# Design review: an antibody Fv against a streptococcal RelE/StbE toxin

The starting design was an antibody Fv modelled against a Streptococcus addiction module toxin of the RelE/StbE family, lying across a helical surface and the loops beside it.

Target sequence: MDYKVRFTEQARQDLDDIFIYYSTEFSENIAKKVITRLQQTSNLLMFSPEGGINFDHKIGYSLYQGNSLRMIVSKQYLLFYLIHEKEVHILRIINSRTDYLNQLDHLFQHIQD

Starting design: VH: QVQLQESGPGLVKPSETLSLTCTVSGFSVSSYWWHWVRQAPGKGLEWLGVISPSGSTSYNTPFTSRLTISVDTSKNQFSLKLSSVTAADTAVYYCARDKQGILDHWGQGTLVTVSS VL: EIVLTQSPDFQSVTPKEKVTITCRASQSVFVDLHWYQQKPDQSPKLLIKHAEVLSSGIPSRFSGSGSGTDFTLTINSLEAEDAATYYCQQADPDTVTFGQGTKLEIK

Co-folded model of the target and the binder:
């Protein structure tokens, strides 16, 4: 049975920010393709969400008590998500070429699951 | 406005270490990823490696045992050391800025000759 | 490792002709394929970003297209100053590869 993939409000804002960046720096056509690719990557989570990287194991502690934060990669972008029964909640989409490992509390602050 | 300048010895003896520095102007070396690329006379571009602002590196496979790339934020520089050189390491060496996977600014290049 | 294979390796061309250079990736690079021009004794110069977007200051006779594995650089009316070697490039995610180069000479 397939999982339902949902984007949090913050993850939708992350997509909007990425679209604006590519539209401004390159073109609207390229920006649309990048967003489409990110959405296509998220759709893979409908079938095998437990196959993503367990990020709690990667960093050695838990950011969300009682639920392991997971991650799937689309080129330089990291899609962070939680699994709740038959739903996948994408919390953030973060550029791996940033200092995100030193900013984890800030990046996940105030994100409701 | 972004300027990159390679510097270092133009002649290096076989078996010794080739050492180059790229001085960055116009931006902080901490703001971007930085590459070294070389080109043997009459040949194509060969990627050597990259360093991130945090000091993480990735090297082209043939060079993993001989290559070190480092960054010095206080001097706004990054550097290359290539050990145990041979005549095959004779090339023009370029430093380049990485902006999201695109090498958008290049130094002028410096020829390094490996010869007795 | 993603291998980029350009075609042709060399082409002798007449001014005002249309020139087409191809780059084939061994696996999909999406739209993240970039083109560089290198004139004799000069550094490479960024020409096209993300398959189709001209870098600042690049003449409109240059264009690019492609997605996935197959990419094309086109010069619609060749000028003498376009004699150079052209390289395609990708990064995935931090590992860079270049095509072997395509040299254009004026006939």
């Amino acid at each position: 049975m397939d999982y339902k993939v949902r984007f949090t409000e913050q993850a939708r804002q992350d997509l909007d920010d990425i679209f604006i960046y590519y539209s401004t720096e390159f073109s609207e056509n390229i920006a649309k393709k990048v967003i489409t690719r990110l959405q296509q990557t998220s759709n893979l989570l409908m079938f095998s969400p437990e196959g993503g990287i367990n990020f709690d194991h990667k960093i050695g502690y838990s950011l969300y008590q009682g639920n392991s934060l997971r991650m799937i990669v689309s080129k330089q972008y990291l899609l962070f998500y939680l699994i709740h029964e038959k739903e996948v909640h994408i919390l953030r989409i973060i550029n791996s070429r940033t200092d995100y490992l030193n900013q984890l509390d800030h990046l996940f602050q105030h994100i409701q699951d | 406005q972004v300027q990159l300048q390679e510097s270092g010895p133009g002649l290096v003896k076989p078996s010794e270490t080739l050492s180059l520095t790229c001085t960055v102007s116009g931006f902080s070396v901490s703001s971007y990823w930085w590459h070294w690329v070389r080109q043997a006379p009459g040949k194509g571009l060969e990627w050597l490696g990259v360093i991130s602002p945090s000091g993480s590196t990735s090297y082209n496979t043939p060079f993993t045992s001989r290559l070190t790339i480092s960054v010095d934020t206080s001097k706004n520089q990054f550097s290359l050391k290539l050990s145990s050189v041979t005549a095959a390491d004779t090339a023009v060496y370029y430093c380049a800025r990485d902006k999201q996977g695109i090498l958008d600014h290049w130094g002028q290049g410096t020829l390094v000759t490996v010869s007795s | 490792e993603i291998v980029l294979t350009q075609s042709p390796d060399f082409q002798s061309v007449t001014p005002k002709e249309k020139v087409t250079i191809t780059c084939r990736a061994s696996q999909s690079v999406f739209v993240d394929l970039h083109w560089y021009q290198q004139k004799p004794d000069q550094s490479p110069k960024l020409l096209i970003k993300h398959a189709e977007v001209l870098s600042s200051g690049i003449p409109s006779r240059f264009s690019g297209s492609g997605s996935g594995t197959d990419f094309t650089l086109t010069i619609n009316s060749l000028e003498a100053e376009d004699a150079a070697t052209y390289y395609c490039q990708q990064a995935d995610p931090d590992t860079v590869t270049f095509g072997q180069g395509t040299k254009l000479e004026i006939k």

Binder residues are marked HC (heavy chain) or LC (light chain), and unmarked residues belong to the target. Numbering is sequential along each chain. All structures and changes in binding are computational predictions, not experimental observations.

The LC covered a hydrophobic helical patch formed by F26, I30 and V34, while LC D32 paired with K75 in a target loop. The HC met another loop at R97 through HC W33 and HC D98, and its CDR-H3 also reached Y21, E25, F26 and N95. Each mutant was made from, and compared with, the best design so far, called the incumbent.

## 1. LC V31Y + LC E52Q

LC V31 in CDR-L1 and LC E52 in CDR-L2 both rested against I30, and the glutamate also hydrogen-bonded to N29. With tyrosine and glutamine in their places, the mutant was expected to be a much weaker binder. It could not be placed reliably on the target. Added bulk near I30 or the loss of a negative charge could have been responsible.

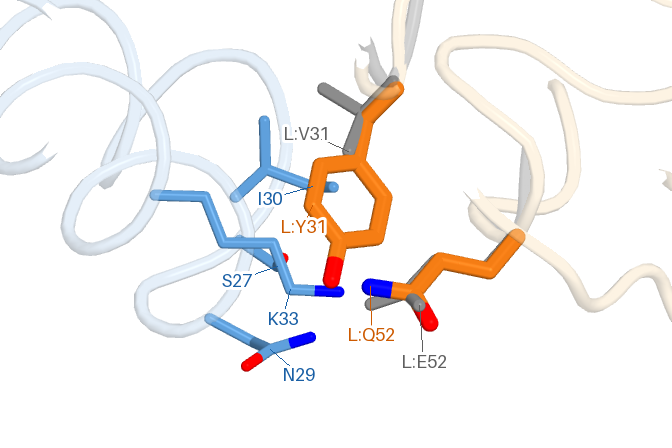
LC V31Y + LC E52Q overlaid on the earlier pose near S27, N29, I30 and K33, with old side chains gray, new ones orange and target residues blue. Throughout, dashed lines are the polar contacts of just the one model drawn; the description keeps to bonds found in a majority of the models.

## 2. HC W33F + LC F30Y

These substitutions exchanged aromatic rings at HC W33 in CDR-H1, which lay against R97, and LC F30 in CDR-L1, which covered K33, V34 and R37. A weaker binder was expected. HC F33 touched R97 and T98, while LC Y30 kept R37 but traded K33 and V34 for K75. New LC contacts formed with R37 and K75, and HC K99 lost its salt bridge to E25. The losses may have outweighed the gains, though neither substitution was tested alone.

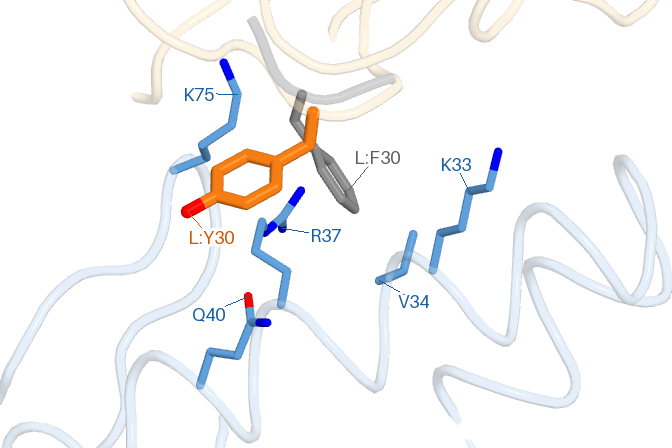
LC F30Y beside K33, V34, R37, Q40 and K75.

## 3. HC S52Q + LC V31S

HC S52 in CDR-H2, which had no consistent target contact, became glutamine, and LC V31, next to I30, became serine. This pair was expected to bind far more weakly, and no dependable pose emerged. Removing hydrophobic cover from I30 was a plausible cause, but the larger HC side chain may also have interfered.

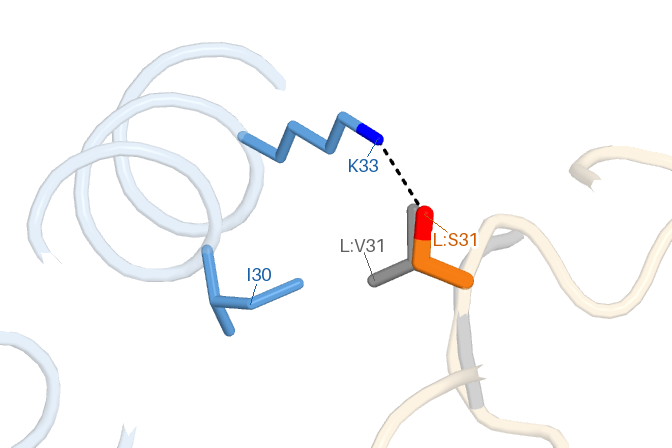
LC V31S near I30 and K33.

## 4. LC V31W

Tryptophan replaced the valine against I30, with nothing else changed. The prediction was a much weaker binder, with an uncertain position on the target. Together with the tyrosine and serine mutants, which carried other substitutions, this suggested that the site suited a compact hydrophobic side chain.

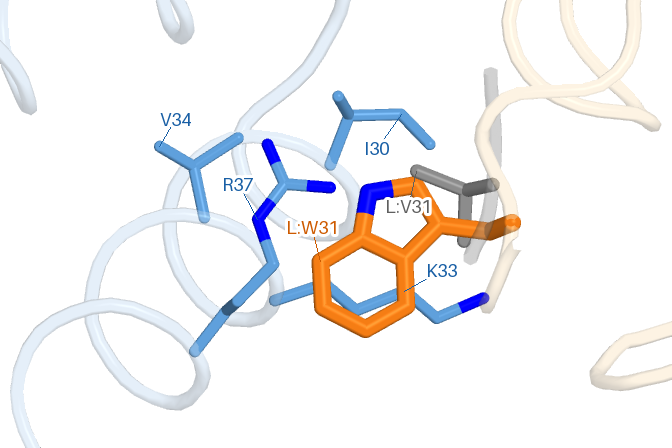
LC V31W with I30, K33, V34 and R37.

## 5. LC D32E

LC D32 in CDR-L1 touched K75 and formed a salt bridge with it. Lengthening it to glutamate was expected to weaken binding greatly. LC E32 still touched K75, but the salt bridge was gone. Because the charge was unchanged, the extra methylene probably put the carboxylate in an unsuitable position.

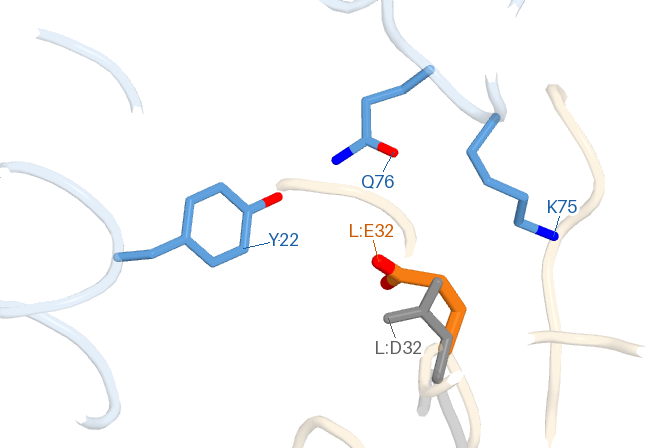
LC D32E beside Y22, K75 and Q76.

## 6. HC K99M + LC K49L

Hydrophobic residues replaced HC K99 in CDR-H3, the salt-bridge partner of E25, and LC K49, a framework residue against F26. The resulting mutant was expected to be a weaker binder. Both new side chains contacted F26, but methionine could not pair with E25. Extra nonpolar contact apparently did not make up for that loss, although the separate effects remained unknown.

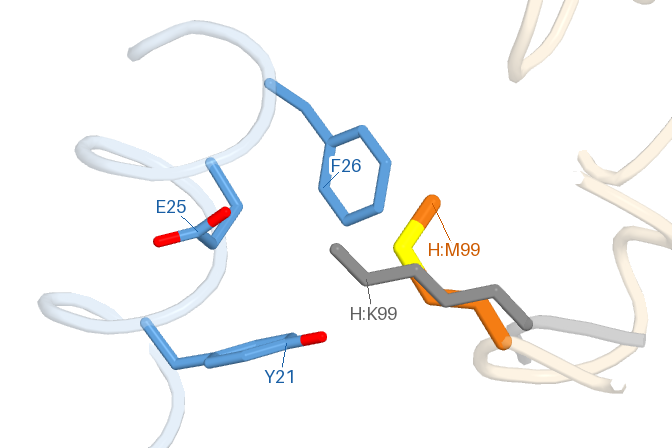
HC K99M near Y21, E25 and F26.

## 7. HC W33P + LC A91S

Proline replaced HC W33 alongside R97, and serine replaced LC A91 in CDR-L3, which only grazed K75. Predicted binding was about the same, so the starting design remained the incumbent. HC P33 hardly reached R97, which also lost its salt bridge to HC D98 and its backbone hydrogen bond with LC P93. In exchange, backbone hydrogen bonds linked LC S91 to K75 and LC D92 to R97, while HC P53 met D99 and LC P93 met K75. These gains may have balanced the losses.

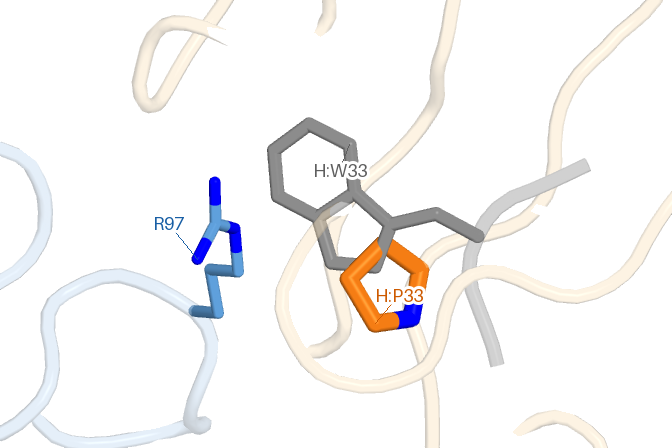
HC W33P next to R97.

## 8. HC Q100F

HC Q100 in CDR-H3 leaned on Y21 and hydrogen-bonded to N95 in a target strand. With phenylalanine there, a much weaker binder was expected. The complex had no well-defined arrangement. The site likely needed the glutamine amide, whose hydrogen bonding a phenyl ring could not reproduce.

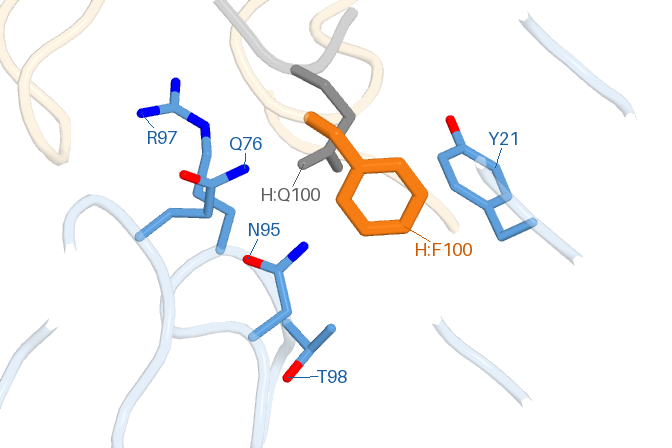
HC Q100F among Y21, Q76, N95, R97 and T98.

## 9. LC V29W + LC F30S

In CDR-L1, tryptophan replaced LC V29, which just brushed K75, and serine replaced LC F30, which spanned K33, V34 and R37. Expected binding fell sharply, and the mutant had no reliable placement. Losing the ring over the helix, distorting the binder loop with tryptophan, or both could have explained this.

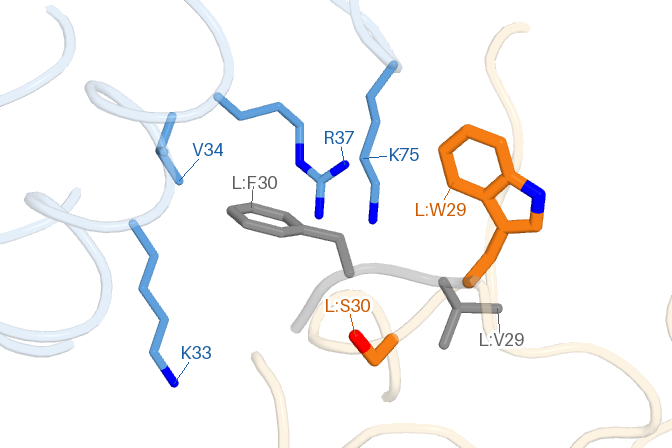
LC V29W + LC F30S with K33, V34, R37 and K75.

## 10. LC E52I

Isoleucine replaced the glutamate that hydrogen-bonded to N29 and lay against I30. This single substitution was expected to make a far weaker binder. The pose was too uncertain to assign contacts. Despite the hydrophobic I30 nearby, the position seemed to need a polar, perhaps specifically acidic, side chain.

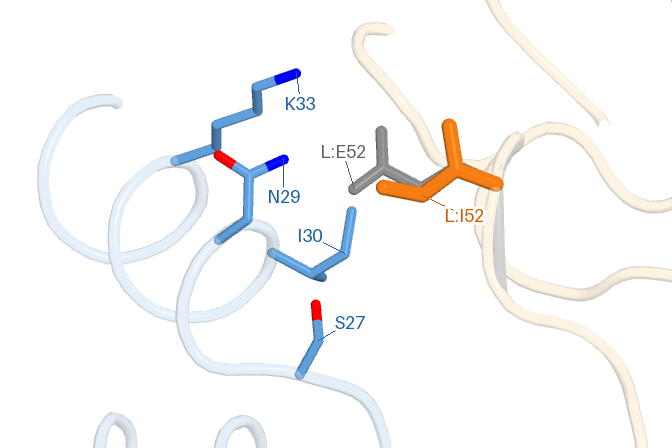
LC E52I superimposed on the earlier pose near S27, N29, I30 and K33.

## 11. LC K49R + LC H50Y

LC K49 touched F26, and its CDR-L2 neighbor LC H50 touched F26 and I30. The mutant carrying arginine and tyrosine was expected to be a stronger binder, and it became the incumbent. Both residues kept those contacts. LC R49 added a hydrogen bond to the E25 backbone, and LC Y50 lay against Y22 and hydrogen-bonded to it. Their longer reach probably outweighed the loss of the salt bridge between LC D32 and K75, though neither could be credited alone.

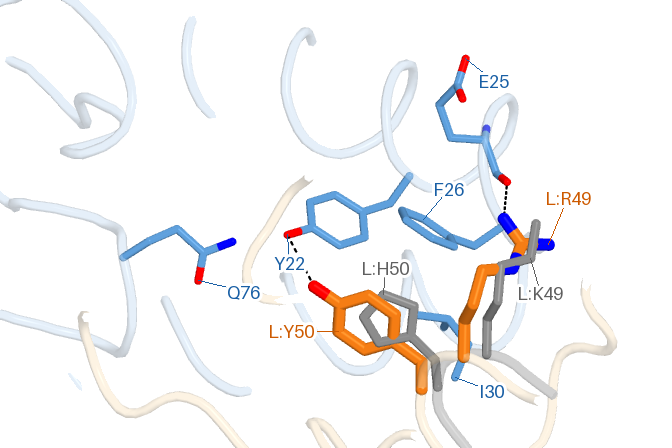
LC K49R + LC H50Y beside Y22, E25, F26, I30 and Q76.

## 12. LC P93A

In the new incumbent, LC P93 in CDR-L3 made a backbone hydrogen bond with R97. Changing it to alanine gave what was expected to be a weaker binder. That bond survived, and R97 gained contacts with HC D98 and LC D92, but LC D92 lost a salt bridge to K75. Proline's rigidity may have held the loop in a more useful shape.

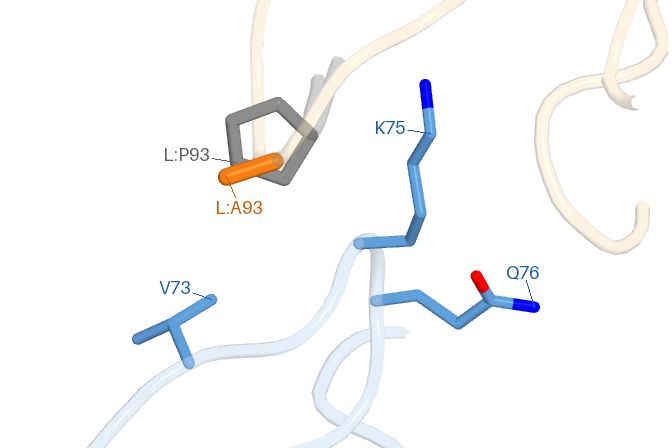
LC P93A near V73, K75 and Q76.

## 13. HC D98E + HC G101T

Both substitutions enlarged CDR-H3 residues: HC D98 formed a salt bridge with R97, and HC G101 made only marginal contact with it. Binding was expected to weaken. HC E98 kept the bridge and also lay against R97, while HC T101 skimmed Q76 and R97. The contacts did not explain the decline, though replacing glycine might have strained the loop.

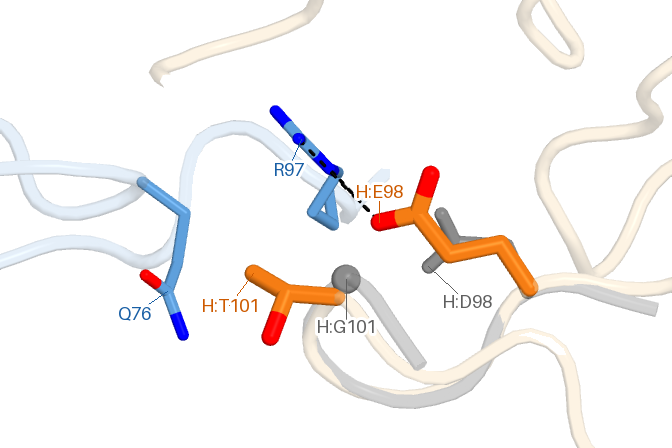
HC D98E + HC G101T with Q76 and R97.

## 14. HC Q100F + LC F30D

In the incumbent, HC Q100 touched Y21 and hydrogen-bonded to Q76 and N95, while LC F30 covered K33, V34 and R37. Substituting phenylalanine and aspartate was expected to yield a weaker binder. HC F100 contacted Y21 and N95 without hydrogen bonds, and LC D30 formed a salt bridge with R37 but left K33 and V34. The new charge pair presumably could not offset the combined losses.

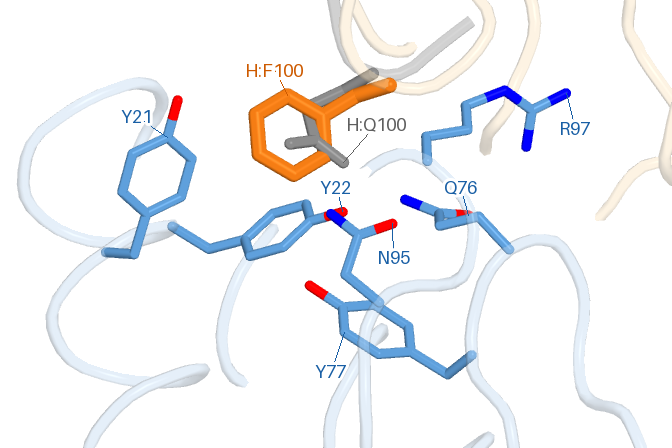
HC Q100F among Y21, Y22, Q76, Y77, N95 and R97.

## 15. LC E52D

LC E52, still hydrogen-bonded to N29 and resting on I30, was shortened to aspartate. This mutant was expected to be a much stronger binder and took over as the incumbent. LC D52 exchanged those contacts for a salt bridge with K33. HC K99 gained contact with E25 and F26 and a hydrogen bond to the E25 backbone, while LC R49 lost its bond to that backbone. HC I102 left F26, and LC F30 left K33. The shorter acid appeared to favor a shifted fit around a charge pair that neither glutamine nor isoleucine could offer.

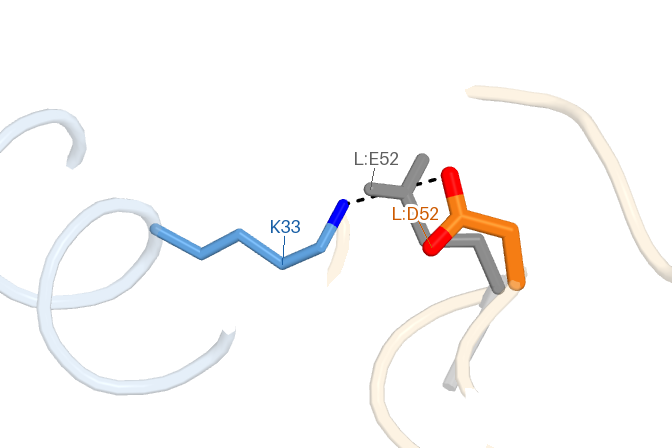
LC E52D beside K33, with the previous binder overlaid on the new pose.

## 16. LC F30L + LC Y50R

LC F30 now rested on R37, and LC Y50 lay across I30, K33 and V34. With leucine and arginine replacing these rings, the expectation was a much weaker binder. No trustworthy pose was found. Arginine may have been repelled by K33, or the helix may have needed aromatic cover from either position.

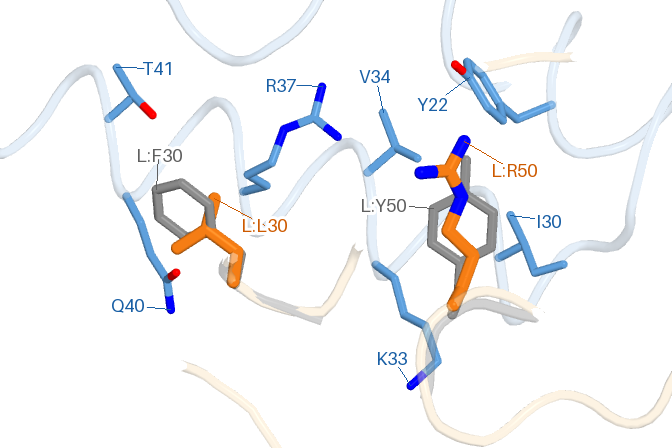
LC F30L + LC Y50R placed on the earlier pose near Y22, I30, K33, V34 and R37.

## 17. LC Y50F

This substitution removed only the hydroxyl from the tyrosine lying over I30, K33 and V34. The mutant was expected to be a weaker binder than the incumbent. LC F50 retained only the contact with I30. The hydroxyl had no assigned hydrogen bond to the target in the incumbent, so it may instead have extended the side chain's reach or helped orient the ring.

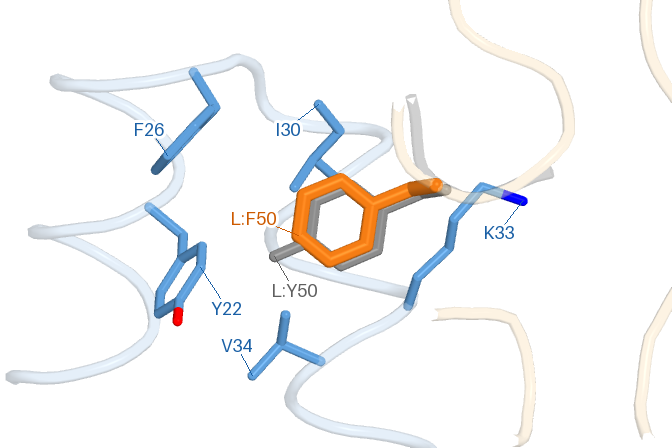
LC Y50F with Y22, F26, I30, K33 and V34.

## The final design and what the target wants

The best design was mutant 15, carrying LC K49R + LC H50Y + LC E52D. It was expected to be a much stronger binder than the starting design, and its interface was predicted with confidence.

Final design: VH: QVQLQESGPGLVKPSETLSLTCTVSGFSVSSYWWHWVRQAPGKGLEWLGVISPSGSTSYNTPFTSRLTISVDTSKNQFSLKLSSVTAADTAVYYCARDKQGILDHWGQGTLVTVSS VL: EIVLTQSPDFQSVTPKEKVTITCRASQSVFVDLHWYQQKPDQSPKLLIRYADVLSSGIPSRFSGSGSGTDFTLTINSLEAEDAATYYCQQADPDTVTFGQGTKLEIK

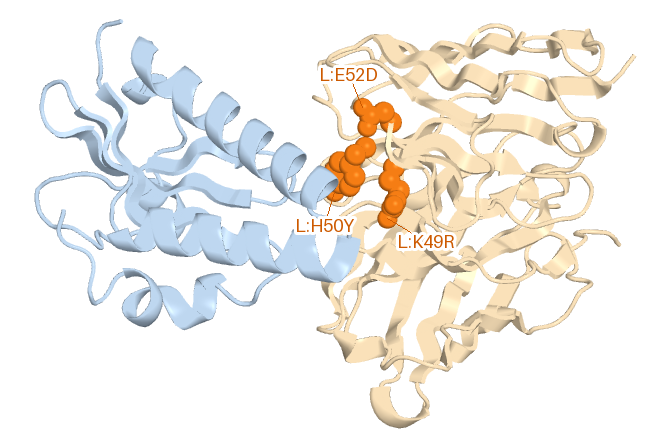
The whole final complex, with the target pale blue, the binder pale orange and the side chains that differ from the start as orange spheres.

Along the helical surface from I30 to R37, the predictions favored tyrosine at LC 50 and a short acid at LC 52 to pair with K33. They also favored a compact valine at LC 31. Phenylalanine at LC 30 and arginine at LC 49 were supported only by paired substitutions.

Around that surface, they favored well-placed polar groups. In the final model, HC Q100 hydrogen-bonded to Y21, Y22 and Q76, HC K99 paired with E25, and LC D32 paired with R37. HC D98 and LC D94 formed salt bridges with R97, beside HC W33, which was replaced without clear cost in one double mutant. Proline was preferred to alanine at LC 93, against K75 and Q76.

The predictions argued against large rings at LC 31, hydrophobic replacements at LC 52 or HC 100, and glutamate in place of aspartate at LC 32 or LC 52. Against this lysine- and arginine-rich site, they favored matching an acid's length as well as its charge.